Target, phosphoenolpyruvate--glycerone phosphotransferase from Chloroflexota: MISLLIVSHCHEIAEGVKELAAQMAQGELRIGAVGGIVDEMGKPILGTDATQILAALEELWTPDGVLILVDLGSAVLSTEMALELLPEEKRAGCLISNAPLVEGAVVAAVEASFGRSLVEVNRAAEEACQFPKVPREEM

Starting antibody Fv: VH: QVQLVQSGAEVKKPGASVKVSCKAFGYWFPVLPTHWVRQAPGQGLEWVGWILPGSGTTRYAQKFQGRVTMTRDTSISTAYMELSRLRSDDTAVYYCARDKVGGKGALGSWGQGTMVTVSS VL: DIQMTQSPSSVSASVGDRVTIACQASQYVSNKLNWYQQRPGKAPQLLIYKASTLQSGVPSRFSGSGSGTDFTLTINSLQPEDFATYYCQQGYSLPVTFGGGTKLEIK

Structure prediction before any mutation:
Amino acid sequence: MISLLIVSHCHEIAEGVKELAAQMAQGELRIGAVGGIVDEMGKPILGTDATQILAALEELWTPDGVLILVDLGSAVLSTEMALELLPEEKRAGCLISNAPLVEGAVVAAVEASFGRSLVEVNRAAEEACQFPKVPREEM
Amino acid sequence: QVQLVQSGAEVKKPGASVKVSCKAFGYWFPVLPTHWVRQAPGQGLEWVGWILPGSGTTRYAQKFQGRVTMTRDTSISTAYMELSRLRSDDTAVYYCARDKVGGKGALGSWGQGTMVTVSS
Amino acid sequence: DIQMTQSPSSVSASVGDRVTIACQASQYVSNKLNWYQQRPGKAPQLLIYKASTLQSGVPSRFSGSGSGTDFTLTINSLQPEDFATYYCQQGYSLPVTFGGGTKLEIK
């Protein structure tokens, strides 16, 4: 079974998305959440930290892979930095998704909990942006 | 609220096929599995299979493998079950049902059922 | 496949009675045991999931217990609207399987 990692600039966004995705998953699914940083005073502020992402990837890593969902482009950069620090064999098992964060995470959680592969789960998650959330009458 | 609305009753002859629809309302259709469960007159509940609407991945009970096809059209939030080479013992009410959020394998919402009658 | 054995197959009881329905799985199913009520001519409705958690809107006179292989549905202070058929169902592994049902008739 693959694992999921949620990466956001905001700690509460990462944890909230993790909680929502976990509610949708059918069984045992490992989901991690990383977000926010601390200033010199220890105060939480917005940002991403490649070392926190790396620690989460090592914790979540499985031979089946880790799908990484991100909020914004600078979260991608921090995640790419973390992947460069992983051993090659583990890095090859990690995939950064182009999915929308919330919709992609809930689709990924369901698909992963039913034993779909890393590539299959990512494809479904990335396609989440194509599904209407507000039903409309057809023209 | 969450609602599953199924297509109307069908009368078929042995050897024919039937396709039942299940339109979803009140939730984001791709996120939750849709199950199909049937009930012959006076009998218990029998699981036919399920579909993940996001990917279109399916699983069927062994009894129906090779005769059932489950599909979906995500643009209209609709799941379909097609059963081929019908026999008289396929006469049943066919239900669609959605997974319960946080239920971990429970069927939280059910359609009204579609009666399929197979007779010569 | 996990077989679900439900007992009794039918029961007659009076309003106000306490009724207990048993469900046994042929294999371990953790707490992934669910209970449904089916009124005559209607679709099944979820009553209890994860063995003991009541579905929203279900009266507190319904309760579930058990884990592993042995499960019980209890109805305290039976009401006229409780006459129906009750099914257990395991959600632990595919294929999804149901008990044979218990028909509850109210005198």
């Amino acid at each position: 079974m693959i694992s999921l990692l949620i990466v956001s600039h905001c700690h509460e966004i990462a944890e909230g998305v993790k909680e929502l995705a976990a509610q949708m998953a059918q069984g045992e699914l490992r989901i991690g959440a990383v977000g926010g940083i601390v200033d010199e005073m220890g105060k939480p502020i917005l940002g991403t930290d490649a070392t926190q992402i790396l620690a989460a990837l090592e914790e979540l890593w499985t031979p089946d892979g880790v799908l990484i969902l991100v909020d914004l482009g600078s979260a991608v950069l921090s995640t790419e930095m973390a992947l460069e620090l992983l051993p090659e064999e583990k890095r090859a098992g990690c995939l950064i998704s182009n999915a929308p964060l919330v919709e992609g995470a809930v689709v990924a959680a369901v698909e992963a909990s039913f034993g779909r592969s890393l590539v299959e789960v990512n494809r479904a998650a990335e396609e989440a942006c194509q599904f209407p959330k507000v039903p409309r009458e057809e023209m | 609220q969450v609602q599953l609305v199924q297509s109307g009753a069908e009368v078929k002859k042995p050897g024919a096929s039937v396709k039942v629809s299940c339109k979803a309302f009140g939730y984001w259709f791709p996120v939750l599995p849709t199950h199909w469960v049937r009930q012959a007159p006076g009998q218990g509940l029998e699981w036919v299979g399920w579909i993940l609407p996001g990917s279109g991945t399916t699983r069927y009970a062994q009894k129906f493998q090779g005769r059932v096809t489950m599909t979906r059209d995500t643009s209209i939030s609709t799941a379909y079950m097609e059963l081929s080479r019908l026999r008289s013992d396929d006469t049943a009410v066919y239900y669609c049902a959605r997974d319960k959020v946080g239920g971990k394998g429970a069927l939280g919402s059910w359609g009204q059922g579609t009666m399929v009658t197979v007779s010569s | 496949d996990i077989q679900m054995t439900q007992s009794p197959s039918s029961v007659s009881a009076s309003v106000g009675d306490r009724v207990t329905i048993a469900c046994q799985a042929s294999q371990y199913v953790s707490n992934k045991l669910n209970w449904y009520q089916q009124r005559p001519g209607k679709a099944p409705q979820l009553l209890i999931y994860k063995a003991s958690t009541l579905q929203s809107g279900v009266p507190s006179r319904f309760s579930g217990s058990g884990s592993g292989t042995d499960f019980t549905l209890t109805i305290n202070s039976l009401q006229p609207e409780d006459f129906a058929t009750y099914y257990c169902q395991q959600g632990y592994s595919l294929p999804v399987t149901f008990g044979g049902g218990t028909k509850l008739e109210i005198k």

The target site combines residues A22 to E28 with a helical face bearing V106, V107, V110, E111 and F114, bordered by loop residues R116 and F131. The antibody meets it mainly through the three heavy-chain CDR loops. Numbering is sequential along each chain. All structures here are computed, so every binding effect is a prediction, not a measurement.

## Trial 1

Problem: Heavy-chain T57, in CDR-H2, touches and hydrogen-bonds to target R116. Does the T57Y variant bind less or more avidly than the starting design?

Solution: More avidly, by prediction, and it becomes the running best. Y57 loses the hydrogen bond but still lies against R116, whose flat, charged end may suit an aromatic ring.

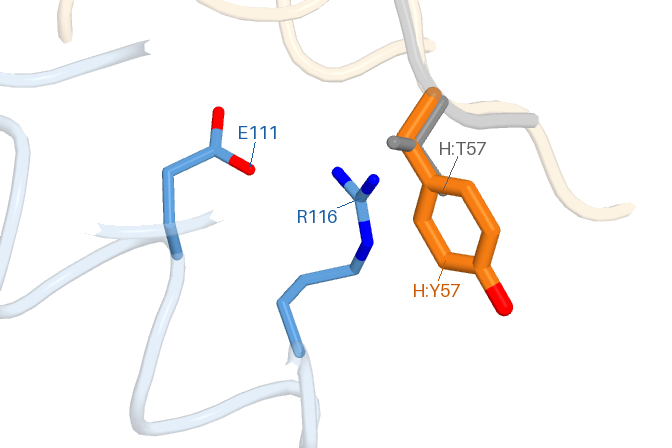
Heavy-chain T57Y, with the old side chain gray, the new one orange, and target E111 and R116 blue. Here and below, any dashes link polar atoms that lie close in one sampled model; only those that persist from model to model count as bonds in the text.

## Trial 2

Problem: Heavy-chain K104, in CDR-H3, hydrogen-bonds to the target backbone at A22 and A25; light-chain K32, in CDR-L1, has no steady contact. Would heavy-chain K104G + light-chain K32Y strengthen binding?

Solution: No, predicted binding weakens greatly, and no reliable bound structure emerges. Losing K104's backbone bonds is a plausible cause, though neither mutation is tested alone.

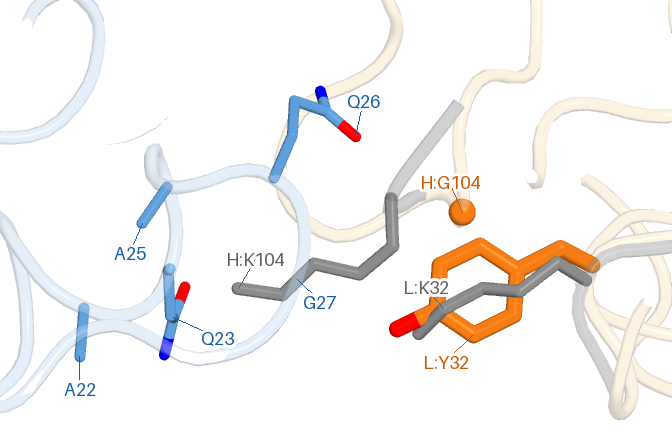
Heavy-chain K104G + light-chain K32Y, with target A22, A25 and Q26.

## Trial 3

Problem: Heavy-chain D99, in CDR-H3, grazes target Q26; light-chain L94, in CDR-L3, makes no lasting contact. Does heavy-chain D99N + light-chain L94D hurt or help?

Solution: It helps predicted binding, and both mutations carry forward. N99 rests against Q26 and hydrogen-bonds to it, while D94 brushes target F114. Heavy-chain W28 also gains a bond to the target backbone at P132. Pairing two neutral amides may help, but the credit cannot be divided.

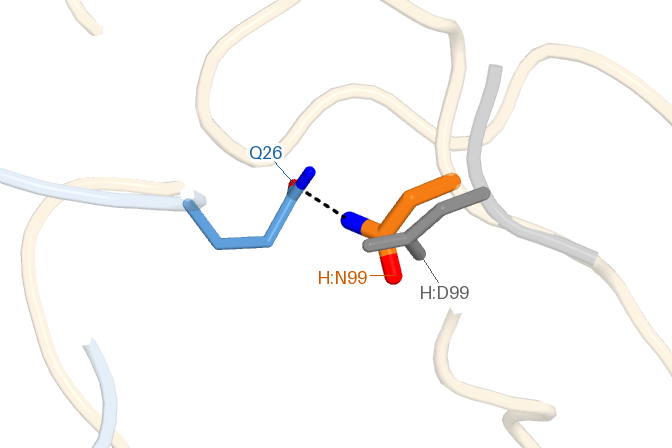
Heavy-chain D99N, with target Q26.

## Trial 4

Problem: Heavy-chain L32, in CDR-H1, sits against target M24. What is the verdict on L32W: tighter, looser or the same?

Solution: Looser, in the model. W32 still meets M24, while heavy-chain V31 gains target V107 and heavy-chain W28 loses target V106. The double ring may be too bulky here.

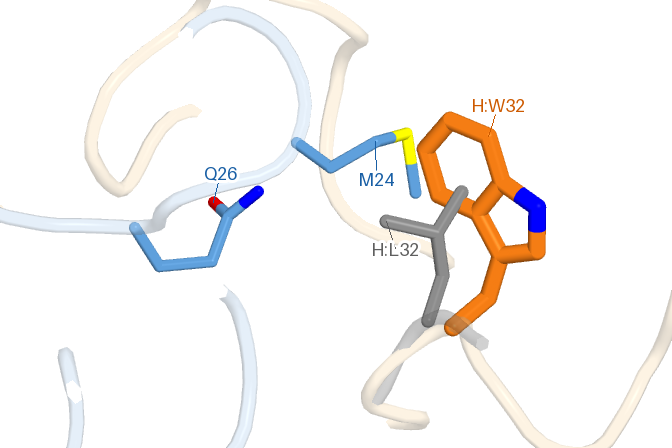
Heavy-chain L32W, with target M24 and Q26.

## Trial 5

Problem: Heavy-chain S55, in CDR-H2, hydrogen-bonds to target E111 through both backbone and side chain. Is it true that S55Y binds more poorly than the running best?

Solution: Yes, it is predicted to bind far more poorly, with no convincing placement on the target. Tyrosine probably cannot fit where serine's small hydroxyl meets the glutamate.

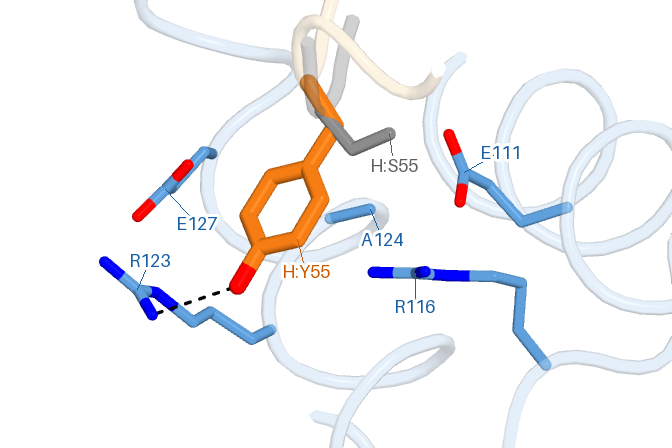
Heavy-chain S55Y, with target E111, R116 and A124.

## Trial 6

Problem: Heavy-chain L32Y puts a phenol ring in place of the leucine touching target M24. Does it outperform the running best?

Solution: No, they are predicted to perform alike, so leucine stays. Y32 keeps M24, the neighboring contacts shift as with tryptophan, and heavy-chain G102 loses its backbone bond to target Q23. The contacts do not explain why tyrosine fares better than tryptophan, though its smaller size might.

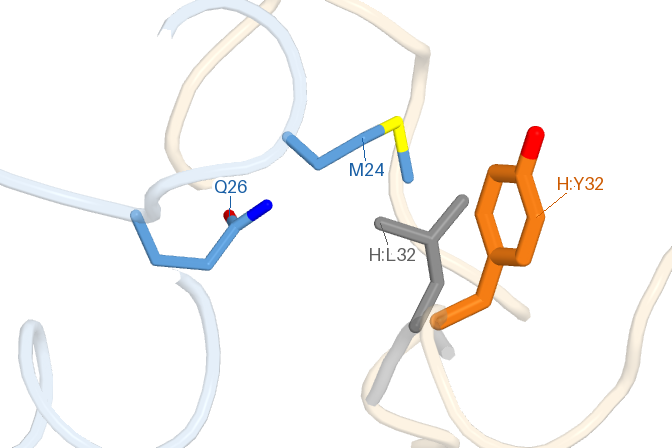
Heavy-chain L32Y, with target M24 and Q26.

## Trial 7

Problem: Heavy-chain L52, in CDR-H2, nestles against target E111 and F114. Does L52K bind less or more avidly than the running best?

Solution: Far less avidly, by prediction, and the complex cannot be modelled with confidence. Despite the nearby glutamate, burying a charge on this largely nonpolar face is probably costly.

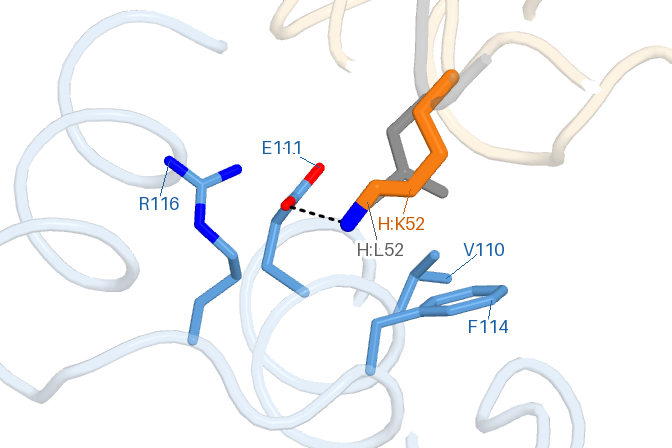
Heavy-chain L52K, with target V110, E111 and F114.

## Trial 8

Problem: Heavy-chain S55 holds target E111 by backbone and side-chain hydrogen bonds. If the binder carried S55N, would binding get stronger?

Solution: No, it is expected to weaken sharply. N55 keeps a side-chain bond to E111 but loses the backbone one, and heavy-chain W28 loses target V106 and its bond to P132. Even a modestly longer side chain may displace the loop.

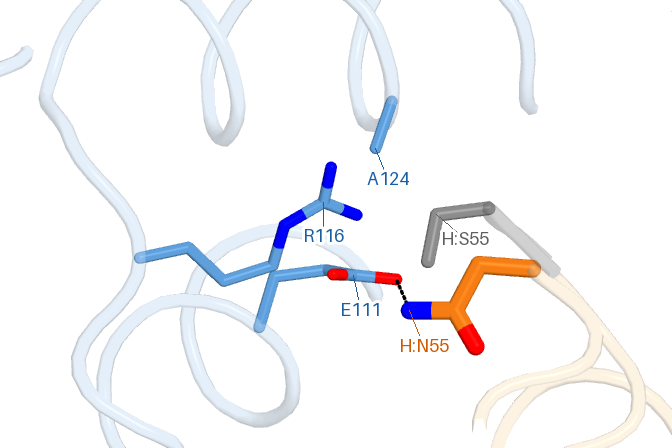
Heavy-chain S55N, with target E111, R116 and A124.

## Trial 9

Problem: Heavy-chain L52 touches target E111 and F114, and heavy-chain N99 hydrogen-bonds to target Q26. Does L52F + N99T hurt or help?

Solution: Neither, in the prediction, and the running best stands. F52 adds target V107 and V110, while T99 touches Q26 without bonding and heavy-chain S55 loses its backbone bond to E111. Gains and losses may cancel.

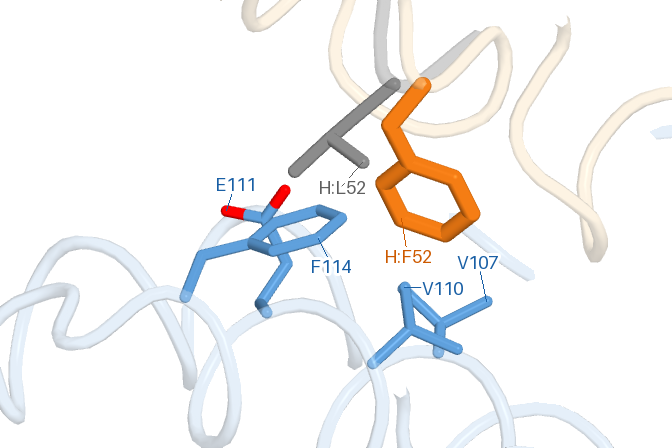
Heavy-chain L52F, with target V107, V110, E111 and F114.

## Trial 10

Problem: Heavy-chain K104 bonds to the target backbone at A22 and A25, while light-chain D94 skims target F114. Is binding tighter, looser or the same with heavy-chain K104A + light-chain D94Y?

Solution: Much looser, as computed. Y94 leans on F114, but A104 has no stable contact. Both pairs that remove this lysine fare badly, suggesting that its reach to the carbonyls at the helix end matters.

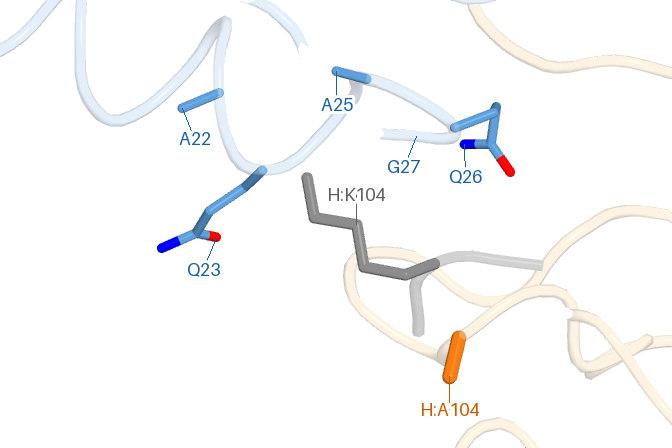
Heavy-chain K104A, with target A22, A25 and Q26.

## Trial 11

Problem: Heavy-chain W28, in CDR-H1, lies among target E103, V106, V107, A128, F131 and K133 and bonds to the P132 backbone. Would a colleague be justified in thinking W28Y binds more poorly?

Solution: Yes, predicted binding falls. Y28 retains only a glancing contact with K133. Tyrosine apparently cannot replace the indole's broad surface and well-placed hydrogen-bond donor.

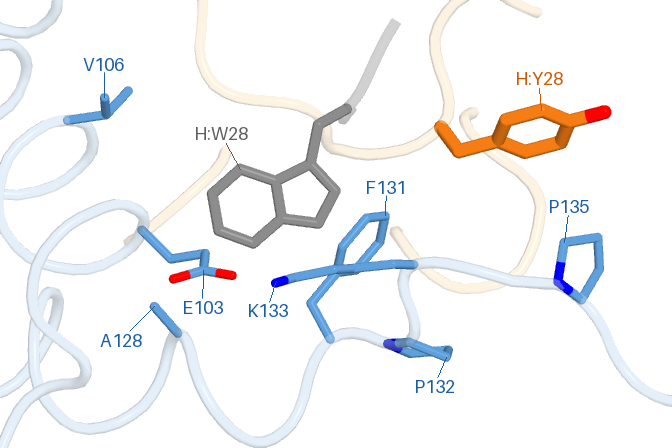
Heavy-chain W28Y, with target E103, F131, P132 and K133.

## Trial 12

Problem: Heavy-chain W50, in CDR-H2, presses against target F114. Does W50F outperform the running best?

Solution: Yes, it does in the model, and it becomes the running best. F50 keeps the aromatic contact, and heavy-chain R59 gains a hydrogen bond to the F114 backbone. The smaller ring may let the surfaces settle together more comfortably.

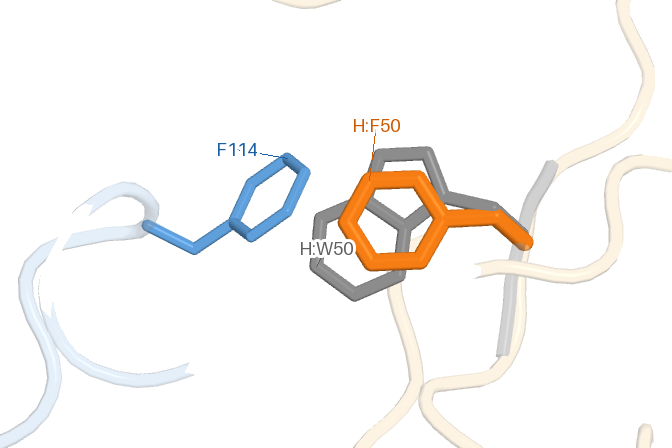
Heavy-chain W50F, with target F114.

## Trial 13

Problem: In CDR-H2, heavy-chain G54 just reaches target F131, and heavy-chain Y57 lies on target R116. Does G54P + Y57L bind less or more avidly?

Solution: Less avidly, by prediction. P54 contacts target V107 and F131, and L57 keeps R116, but heavy-chain P33 loses target Q26 and V110. Either a stiffened loop or the missing aromatic ring could be responsible.

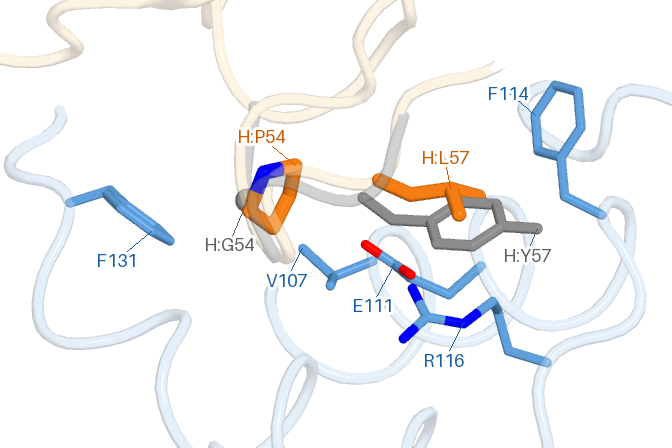
Heavy-chain G54P + Y57L, with target V107, R116 and F131.

## Trial 14

Problem: Light-chain D94 makes only faint contact with target F114. Would D94V strengthen binding?

Solution: No, predicted binding stays about the same, and aspartate remains. V94 settles against F114, while heavy-chain R59 loses its bond to that residue's backbone, possibly an even trade.

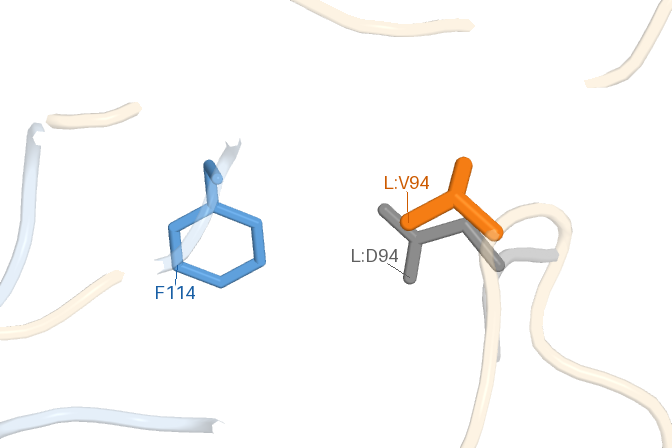
Light-chain D94V, with target F114.

## Trial 15

Problem: Heavy-chain Y57 rests on target R116, and the backbone of heavy-chain G105, in CDR-H3, bonds to target Q26. Does Y57W + G105L hurt or help?

Solution: It hurts predicted binding. W57 keeps R116 and both new side chains reach target F114, but the Q26 bond disappears, as do the bonds from heavy-chain K104 and R59 to the target backbone. Leucine may distort CDR-H3, though its effect is not isolated.

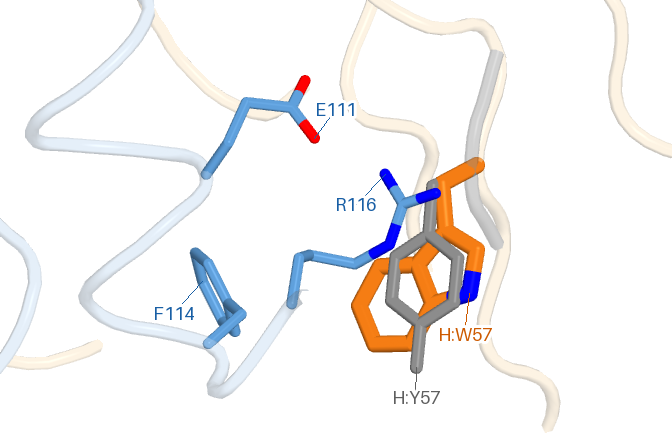
Heavy-chain Y57W, with target E111, F114 and R116.

## Trial 16

Problem: Heavy-chain S55 now hydrogen-bonds to target E111 and R116. What is the verdict on S55M: tighter, looser or the same?

Solution: Far looser, as computed, with no dependable bound arrangement. Methionine lacks the hydroxyl and, like tyrosine and asparagine, is probably too large.

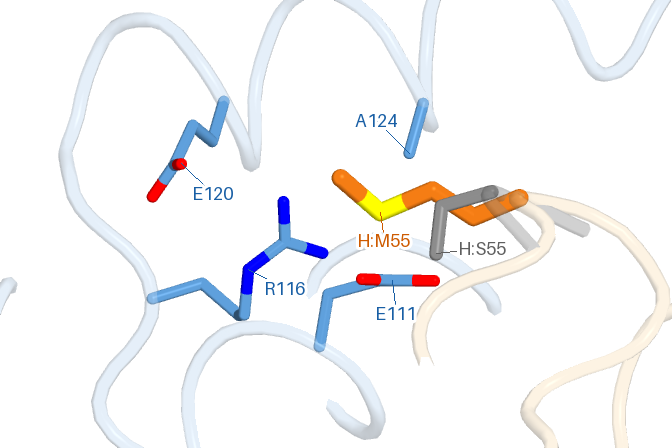
Heavy-chain S55M laid onto the earlier design's pose, with target E111 and R116.

## What this target wants

The overall best carries heavy-chain W50F + T57Y + D99N and light-chain L94D. It is predicted to bind far better than the start, through a confidently modelled interface.

Its sequence: VH: QVQLVQSGAEVKKPGASVKVSCKAFGYWFPVLPTHWVRQAPGQGLEWVGFILPGSGYTRYAQKFQGRVTMTRDTSISTAYMELSRLRSDDTAVYYCARNKVGGKGALGSWGQGTMVTVSS VL: DIQMTQSPSSVSASVGDRVTIACQASQYVSNKLNWYQQRPGKAPQLLIYKASTLQSGVPSRFSGSGSGTDFTLTINSLQPEDFATYYCQQGYSDPVTFGGGTKLEIK

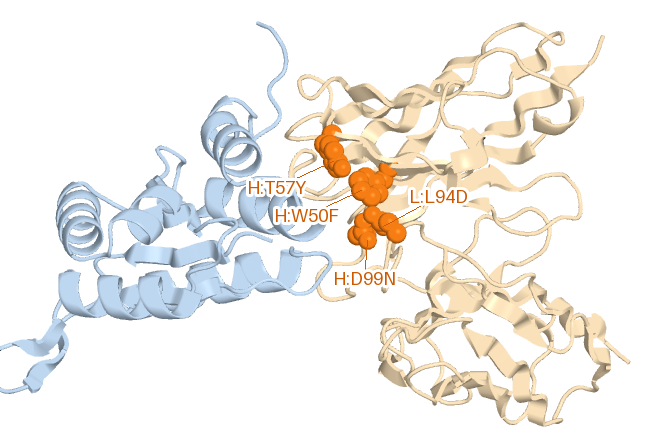
The whole final complex, with the target pale blue, the binder pale orange and side chains that differ from the start as orange spheres.

On the target's nonpolar face, the predictions favor tryptophan at heavy-chain 28 near target F131, and phenylalanine at heavy-chain 50 with an uncharged, hydrophobic residue at 52 against target F114. Tyrosine at heavy-chain 57 suits target R116. Heavy-chain 32 accepts leucine or tyrosine, and light-chain 94 aspartate or valine.

For polar contacts, they favor a small serine at heavy-chain 55 beside target E111. They also favor heavy-chain N99, K104 and G105 along target A22 to Q26, although that evidence comes from paired mutations.

They disfavor enlarging heavy-chain 55, or placing lysine at 52, tryptophan at 32 or tyrosine at 28 on that chain. Extra nonpolar contact that comes at the expense of backbone hydrogen bonds brings no predicted gain.